Mutations in a minibinder directed at a Prevotella LytTR family protein

The target was a LytTR family DNA-binding domain-containing protein from Prevotella, or possibly one domain of it.

Target sequence: MKLKLYNRDEIFLVNLDTVLYFKAEDHYTSVYYAKDTKQFLPFWLSQLEEAIKNQTNSSESFVRAGRSHLLNFEKVVHVSVAKETVTMYDNVDTFVTVHVSRSVVKDLAKIMKDGESKDKSCRGGEKKFHKPSTGLDFIF

Starting minibinder: GPEISEEEREELFEIFEELLEELRERGLITDEEKEEAREAIENDLSVIFVEGDDGEVSFIIIPN

Co-folded model of the target and the binder:
């Protein structure tokens, strides 16, 4: 899945298959790739999330984690409630760990358990992957 | 870097119009959608296209 983003001055291309996560900044979004490689997009995280989720066959690939993170759920390989972490793997050689709140980690763990038991191809009555985060998620 | 000129902006707009025409010719967007996206860029808005794995295209317009 690819994003092509246009404004009057710039063109951005993002291959979503290579993204580990998005992080909201004050007036832009950081896109994190493997090996501390990142890209800046002059768009809000919510606008990127909306664009991605409007694609009917791809809306479950990215999961909102609190106010400031949108994770590529296909890259998530480990969560730890005790450590308050999520670890993503680029399928080559790079692991990236982010800190999120304990409640976000618990919500991700539930999705990981259900996703392994419930195939996304069973789409009757399917709800979007949308986990509302509490205000405390941004304190941590 | 230096700010781009109006002539350079017109060249970028032509590239964008060529993309819209290609998407329309491939039947990935309608004539209405093409015109909406074109007008958005003319009015200094931004457009985000998403190409799905099945080759379908959608877009949103970002208001200022």
């Amino acid at each position: 899945m690819k994003l092509k983003l246009y404004n009057r001055d710039e063109i951005f291309l993002v291959n979503l298959d290579t993204v580990l996560y998005f992080k909201a900044e004050d007036h832009y979004t950081s896109v994190y790739y493997a090996k501390d490689t990142k890209q800046f997009l002059p768009f809000w995280l919510s606008q990127l999330e909306e664009a991605i989720k409007n694609q009917t066959n791809s809306s479950e690939s990215f999961v909102r984690a609190g106010r400031s993170h949108l994770l590529n759920f296909e890259k998530v390989v480990h969560v730890s409630v005790a450590k308050e972490t999520v670890t993503m793997y680029d399928n080559v050689d790079t692991f990236v760990t982010v800190h999120v709140s304990r409640s976000v980690v618990k919500d991700l763990a539930k999705i990981m358990k259900d996703g392994e038991s419930k195939d996304k191809s069973c789409r009757g009555g399917e709800k979007k992957f949308h986990k509302p985060s509490t205000g405390l998620d941004f304190i941590f | 870097g230096p700010e781009i000129s109006e002539e350079e902006r017109e060249e970028l707009f032509e590239i964008f119009e060529e993309l819209l025409e290609e998407l329309r010719e491939r039947g990935l967007i309608t004539d209405e959608e093409k015109e909406e996206a074109r007008e958005a860029i003319e009015n200094d808005l931004s457009v985000i296209f998403v190409e799905g794995d099945d080759g379908e295209v959608s877009f949103i317009i970002i208001p200022n």

All structures and binding outcomes below came from prediction, and nothing was measured.

(1) Status of the binder mutations Glu6→Gln and Asp44→Tyr: predicted affinity fell below that of the starting design, the first incumbent. Two negative charges were removed, one from the first helix and one from a loop. Neither design could be placed reliably on the target, so no contact explained the decline.

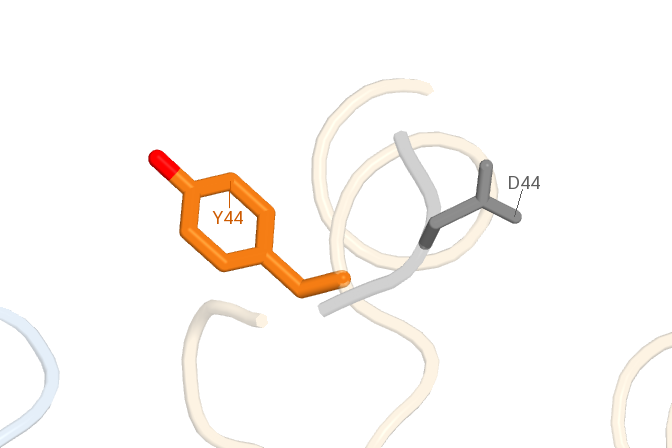
Asp44→Tyr, with the old binder laid onto the new pose and no target residue close enough to draw; close-ups show old side chains in gray, new ones in orange and target residues in blue. The close-ups each come from a single predicted structure, whose polar contacts are dashed; the discussion ignores those that don't recur across predictions.

(2) Applied to the incumbent, Phe49→Val with Glu51→Ile was predicted to disfavor binding. The binder's first strand lost an aromatic ring and a carboxylate. Although β-branched residues generally suit strands, the binding mode remained undefined and the cause of the loss unclear.

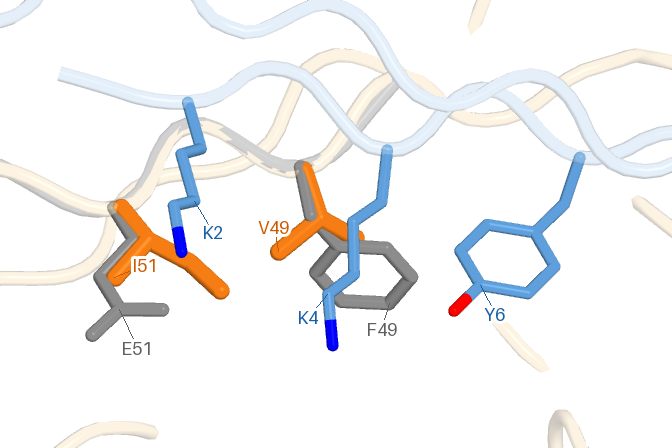
Phe49→Val and Glu51→Ile, with target Lys2, Lys4 and Tyr6.

(3) The model suggested that Ile4→Ala with Ser58→Thr left affinity higher than before. A defined complex emerged, in which Ala4, in the binder's opening loop, grazed target Asp9, and Thr58, in the second strand, rested against target Gln55. Threonine's greater preference for strands may have helped, but neither mutation was tested alone. This mutant became the incumbent.

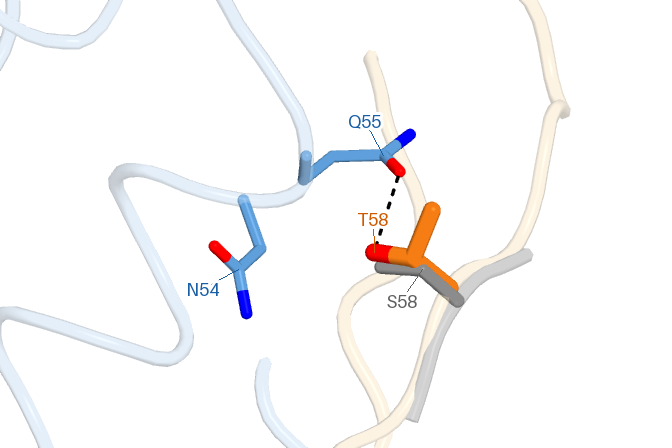
Ser58→Thr, with target Asn54 and Gln55.

(4) Variant Ile41→Glu, assessed against the target, showed a large loss in predicted affinity. Ile41, in the binder's second helix, had lain against target Tyr6, Asn7 and Arg8; with glutamate, the binder no longer had a reliable placement. Despite the nearby arginine, the cost of partly burying a carboxylate probably outweighed any charge attraction.

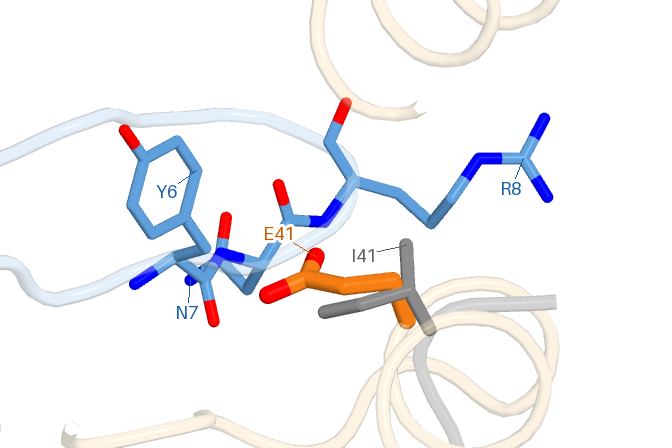
Ile41→Glu laid onto the earlier pose, with target Tyr6, Asn7 and Arg8.

(5) Status of Leu45→Phe with Ser46→Gln: computed affinity diminished relative to the incumbent. The loop residue Leu45 had brushed target Tyr6 and Asn7, while Ser46, at the start of the first strand, had sat against target Phe43. The mutant's position was uncertain. Both replacements were larger and may have crowded this junction.

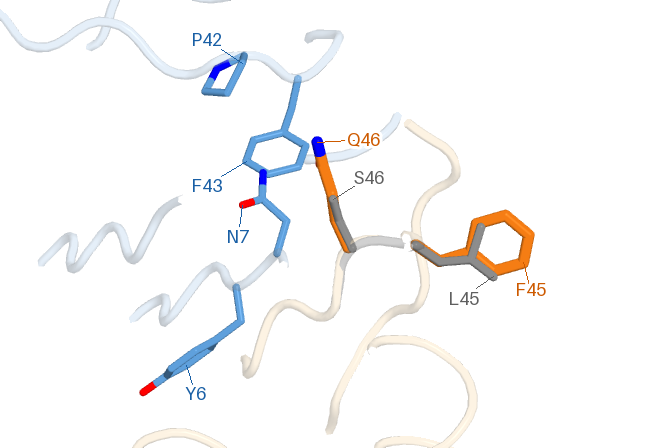
Leu45→Phe and Ser46→Gln laid onto the earlier pose, with target Tyr6, Asn7, Pro42 and Phe43.

(6) Applied to the incumbent, Glu51→Gly with Thr58→Leu strongly disfavored binding in the model. Glu51 had shared a backbone hydrogen bond with target Lys2, and Thr58 had contacted target Gln55; the mutant gave no dependable complex. Glycine can still form backbone bonds, but its flexibility may have loosened the strand. Leucine, also less suited to strands than threonine, could have contributed.

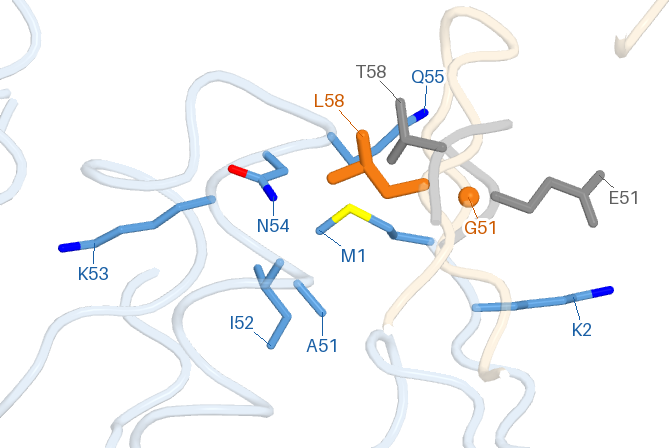
Glu51→Gly and Thr58→Leu laid onto the earlier pose, with target Met1, Lys2 and Ala51 through Gln55.

(7) The model suggested that Arg9→Lys with Glu10→Asp left affinity about where it was. In the first helix, Lys9 kept the contact with target Arg8, but lost both the salt bridge to target Asp9 and the close like-charge approach to Arg8. The shorter Asp10 only skimmed Arg8, with which Glu10 had formed a salt bridge. These ion pairs seemed to add little, or relief of repulsion offset their loss. The incumbent was kept.

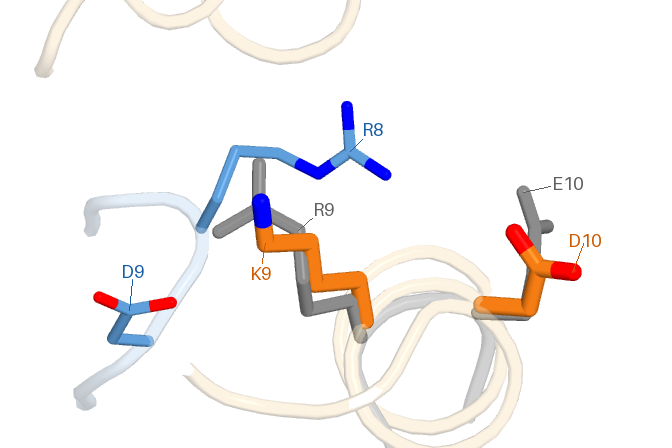
Arg9→Lys and Glu10→Asp, with target Arg8 and Asp9.

(8) Variant Ile15→Pro with Leu19→Glu showed essentially no change in predicted affinity. Within the first helix, Pro15 made fuller contact with target Ile11, and Glu19 traded leucine's contact with target Tyr6 for a salt bridge to target Lys4. Elsewhere, binder Asp44 gained a salt bridge to target Arg8, while binder Ile41 lost contact with that arginine and binder Arg9 lost its bridge to target Asp9. Gains and losses apparently balanced, even with a helix-disrupting proline, and neither mutation was carried forward.

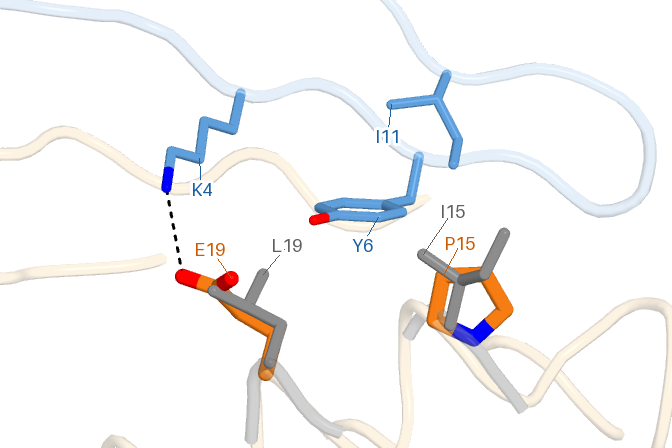
Ile15→Pro and Leu19→Glu, with target Lys4, Tyr6 and Ile11.

(9) Status of Glu51→Pro: predicted affinity dropped far below the incumbent's. The backbone hydrogen bond to target Lys2 gave way to an unresolved binding mode. Proline lacks an amide hydrogen and distorts strands, so it probably disrupted pairing with the target. Together with the glycine mutant, this suggested that position 51 needed a regular strand backbone.

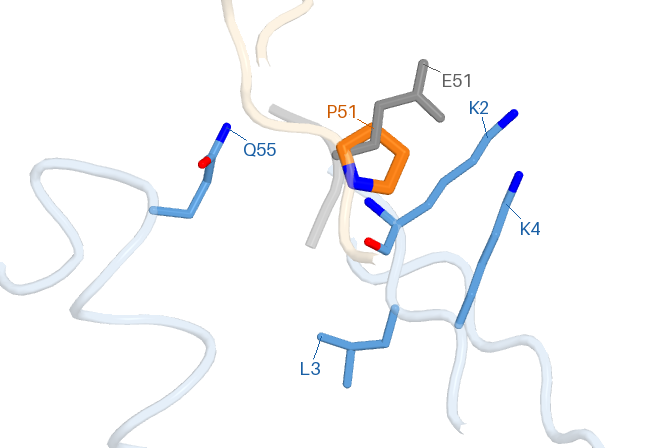
Glu51→Pro laid onto the earlier pose, with target Lys2, Leu3, Lys4 and Gln55.

(10) Applied to the incumbent, Gly52→Glu was expected to disfavor binding. Gly52, at the end of the first strand, had lightly touched target Met1 and Gln55, whereas the mutant could not be positioned with certainty. A carboxylate may have been unwelcome on this already acidic stretch of the binder, although the contacts did not establish a cause.

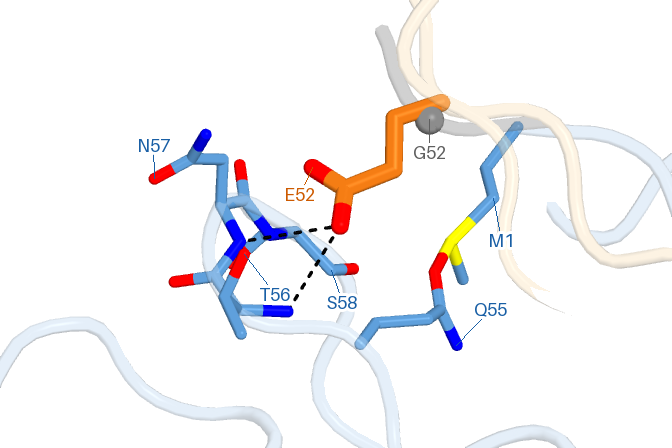
Gly52→Glu, with target Met1, Gln55, Thr56, Asn57 and Ser58.

(11) The model suggested that Leu45→Gly left affinity much higher than before. Like leucine, glycine only brushed target Tyr6 and Asn7, now also Arg8, and binder Ile48 gained a contact with target Gln47. These small changes hardly explained so large a gain. Glycine may have let the loop turn into the first strand with less strain. This mutant became the incumbent.

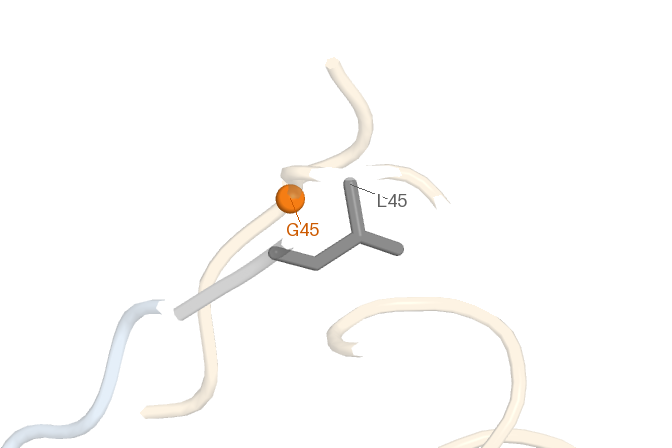
Leu45→Gly, with no target residue close enough to draw.

(12) Variant Gly55→Ala showed a loss in computed affinity. Gly55, at the start of the binder's second strand, had made marginal contact with target Asp137. Alanine had no persistent partner, and binder Thr58 lost its contact with target Gln55. The added methyl group may have restricted the turn between the binder's strands.

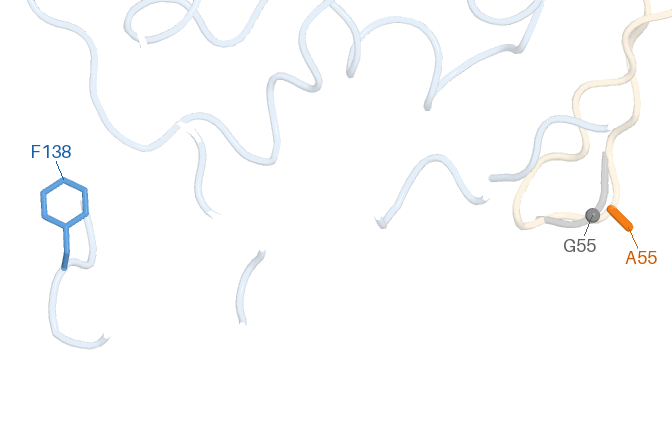
Gly55→Ala, with target Phe138.

(13) Status of Arg26→Ala with Gly52→Arg: predicted affinity improved over the incumbent. Ala26, in the first helix, gave up a faint contact with target Ile139. Where glycine had made only glancing contacts, Arg52 lay along target Met1 and Gln55 and hydrogen-bonded to the backbone of target Ile52 and Asn54. The binder shifted, bringing its Leu23 and Leu28 against target Phe129, while its Val50 and Glu56 lost contacts with target Gln55. Arginine can donate hydrogen bonds to carbonyls at a helix end, which glutamate cannot, but its contribution was not isolated. Both mutations were carried forward.

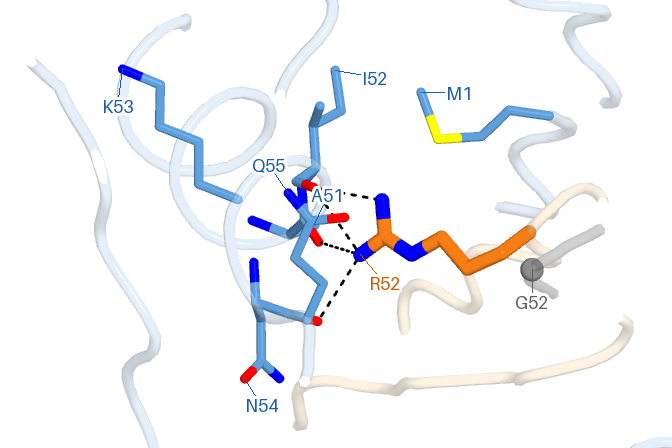
Gly52→Arg, with the old binder laid onto the new pose, and target Met1 and Ala51 through Gln55.

(14) Applied to the incumbent, Ile62→Val was predicted to disfavor binding. The smaller side chain in the second strand still met target Gln47, but binder Arg52 lost its hydrogen bonds to the backbone of target Ile52 and Asn54. Removing a single carbon may have altered how the two strands sat against the target helix.

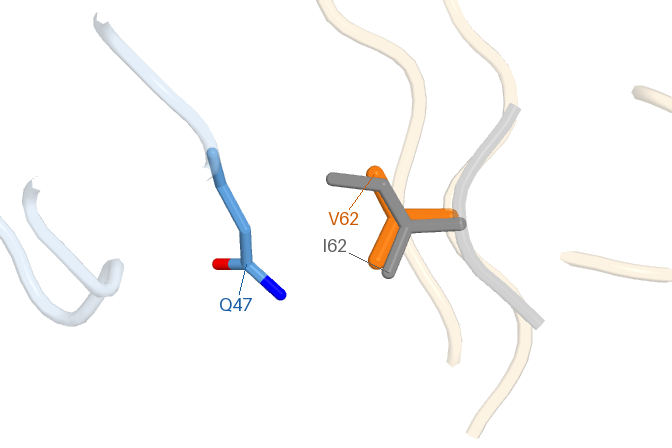
Ile62→Val, with target Gln47.

(15) The model suggested that Gly45→Asp with Val47→Leu left affinity far lower than before. Gly45 had skirted target Tyr6, Asn7 and Arg8, and Val47 had shared a backbone hydrogen bond with Tyr6. No reliable complex remained. Reduced loop freedom, leucine's weaker strand preference, or both may have disturbed the pairing.

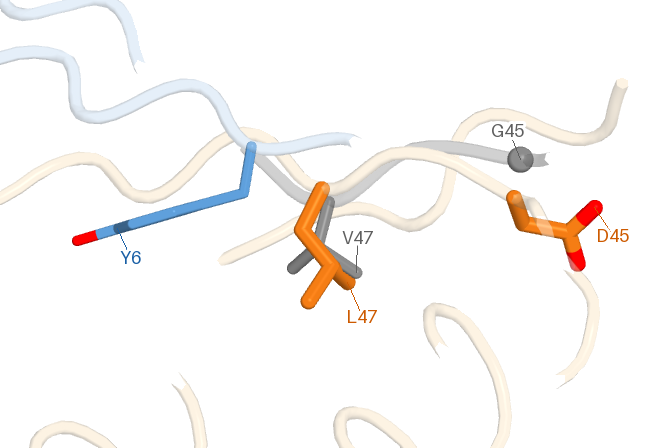
Gly45→Asp and Val47→Leu, with target Tyr6.

(16) Variant Leu19→Tyr with Ile41→His showed a gain in predicted affinity. Tyr19 kept leucine's contact with target Tyr6 and also reached target Lys4. His41 retained contacts with target Tyr6 and Asn7, lost Arg8, and added a hydrogen bond to the Asn7 backbone. Binder Asp44 now lay against target Arg8, while binder Glu10 lost its salt bridge there. Histidine plausibly offered both a flat surface and polarity without glutamate's negative charge, although the gain belonged to the pair. Both mutations were kept.

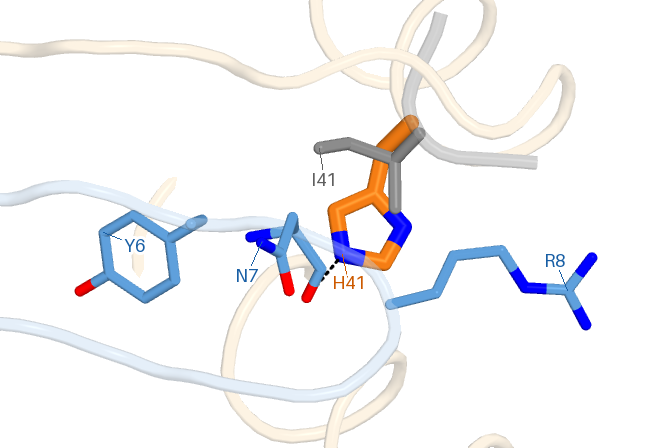
Ile41→His, with target Tyr6, Asn7 and Arg8.

This last mutant was the best overall, with a confidently modelled interface and predicted binding far stronger than the starting design's. It carried Ile4→Ala, Leu19→Tyr, Arg26→Ala, Ile41→His, Leu45→Gly, Gly52→Arg and Ser58→Thr.

Final minibinder: GPEASEEEREELFEIFEEYLEELREAGLITDEEKEEAREAHENDGSVIFVERDDGEVTFIIIPN

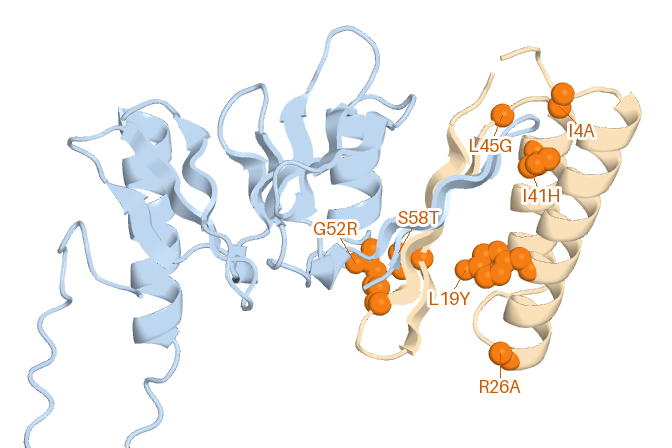
The final complex, with the target in pale blue, the binder in pale orange and side chains differing from the start as orange spheres.

The predictions favored a binder that paired with the target's N-terminal strand, through backbone hydrogen bonds from binder Val47, Phe49 and Glu51 to target Tyr6, Lys4 and Lys2, respectively. Binder Ile48, Val50, Ile60 and Ile62 supplied branched nonpolar side chains to a surface including target Leu3, Leu5, Phe43, Gln47 and Ala51. Aromatic rings at binder positions 16, 19, 41 and 49 gathered around target Tyr6. At the edges, binder Arg52 donated hydrogen bonds to the backbone of target Ala51 and Ile52, and binder Arg9, Asp44 and Glu51 formed salt bridges with target Asp9, Arg8 and Lys4, though the first seemed dispensable.

The predictions also favored glycine at binder positions 45 and 55 and isoleucine over valine at 62. They disfavored glutamate at 41 or 52 and proline at 51 and, on the weaker evidence of double mutants, glycine at 51 and added bulk at 45 to 47.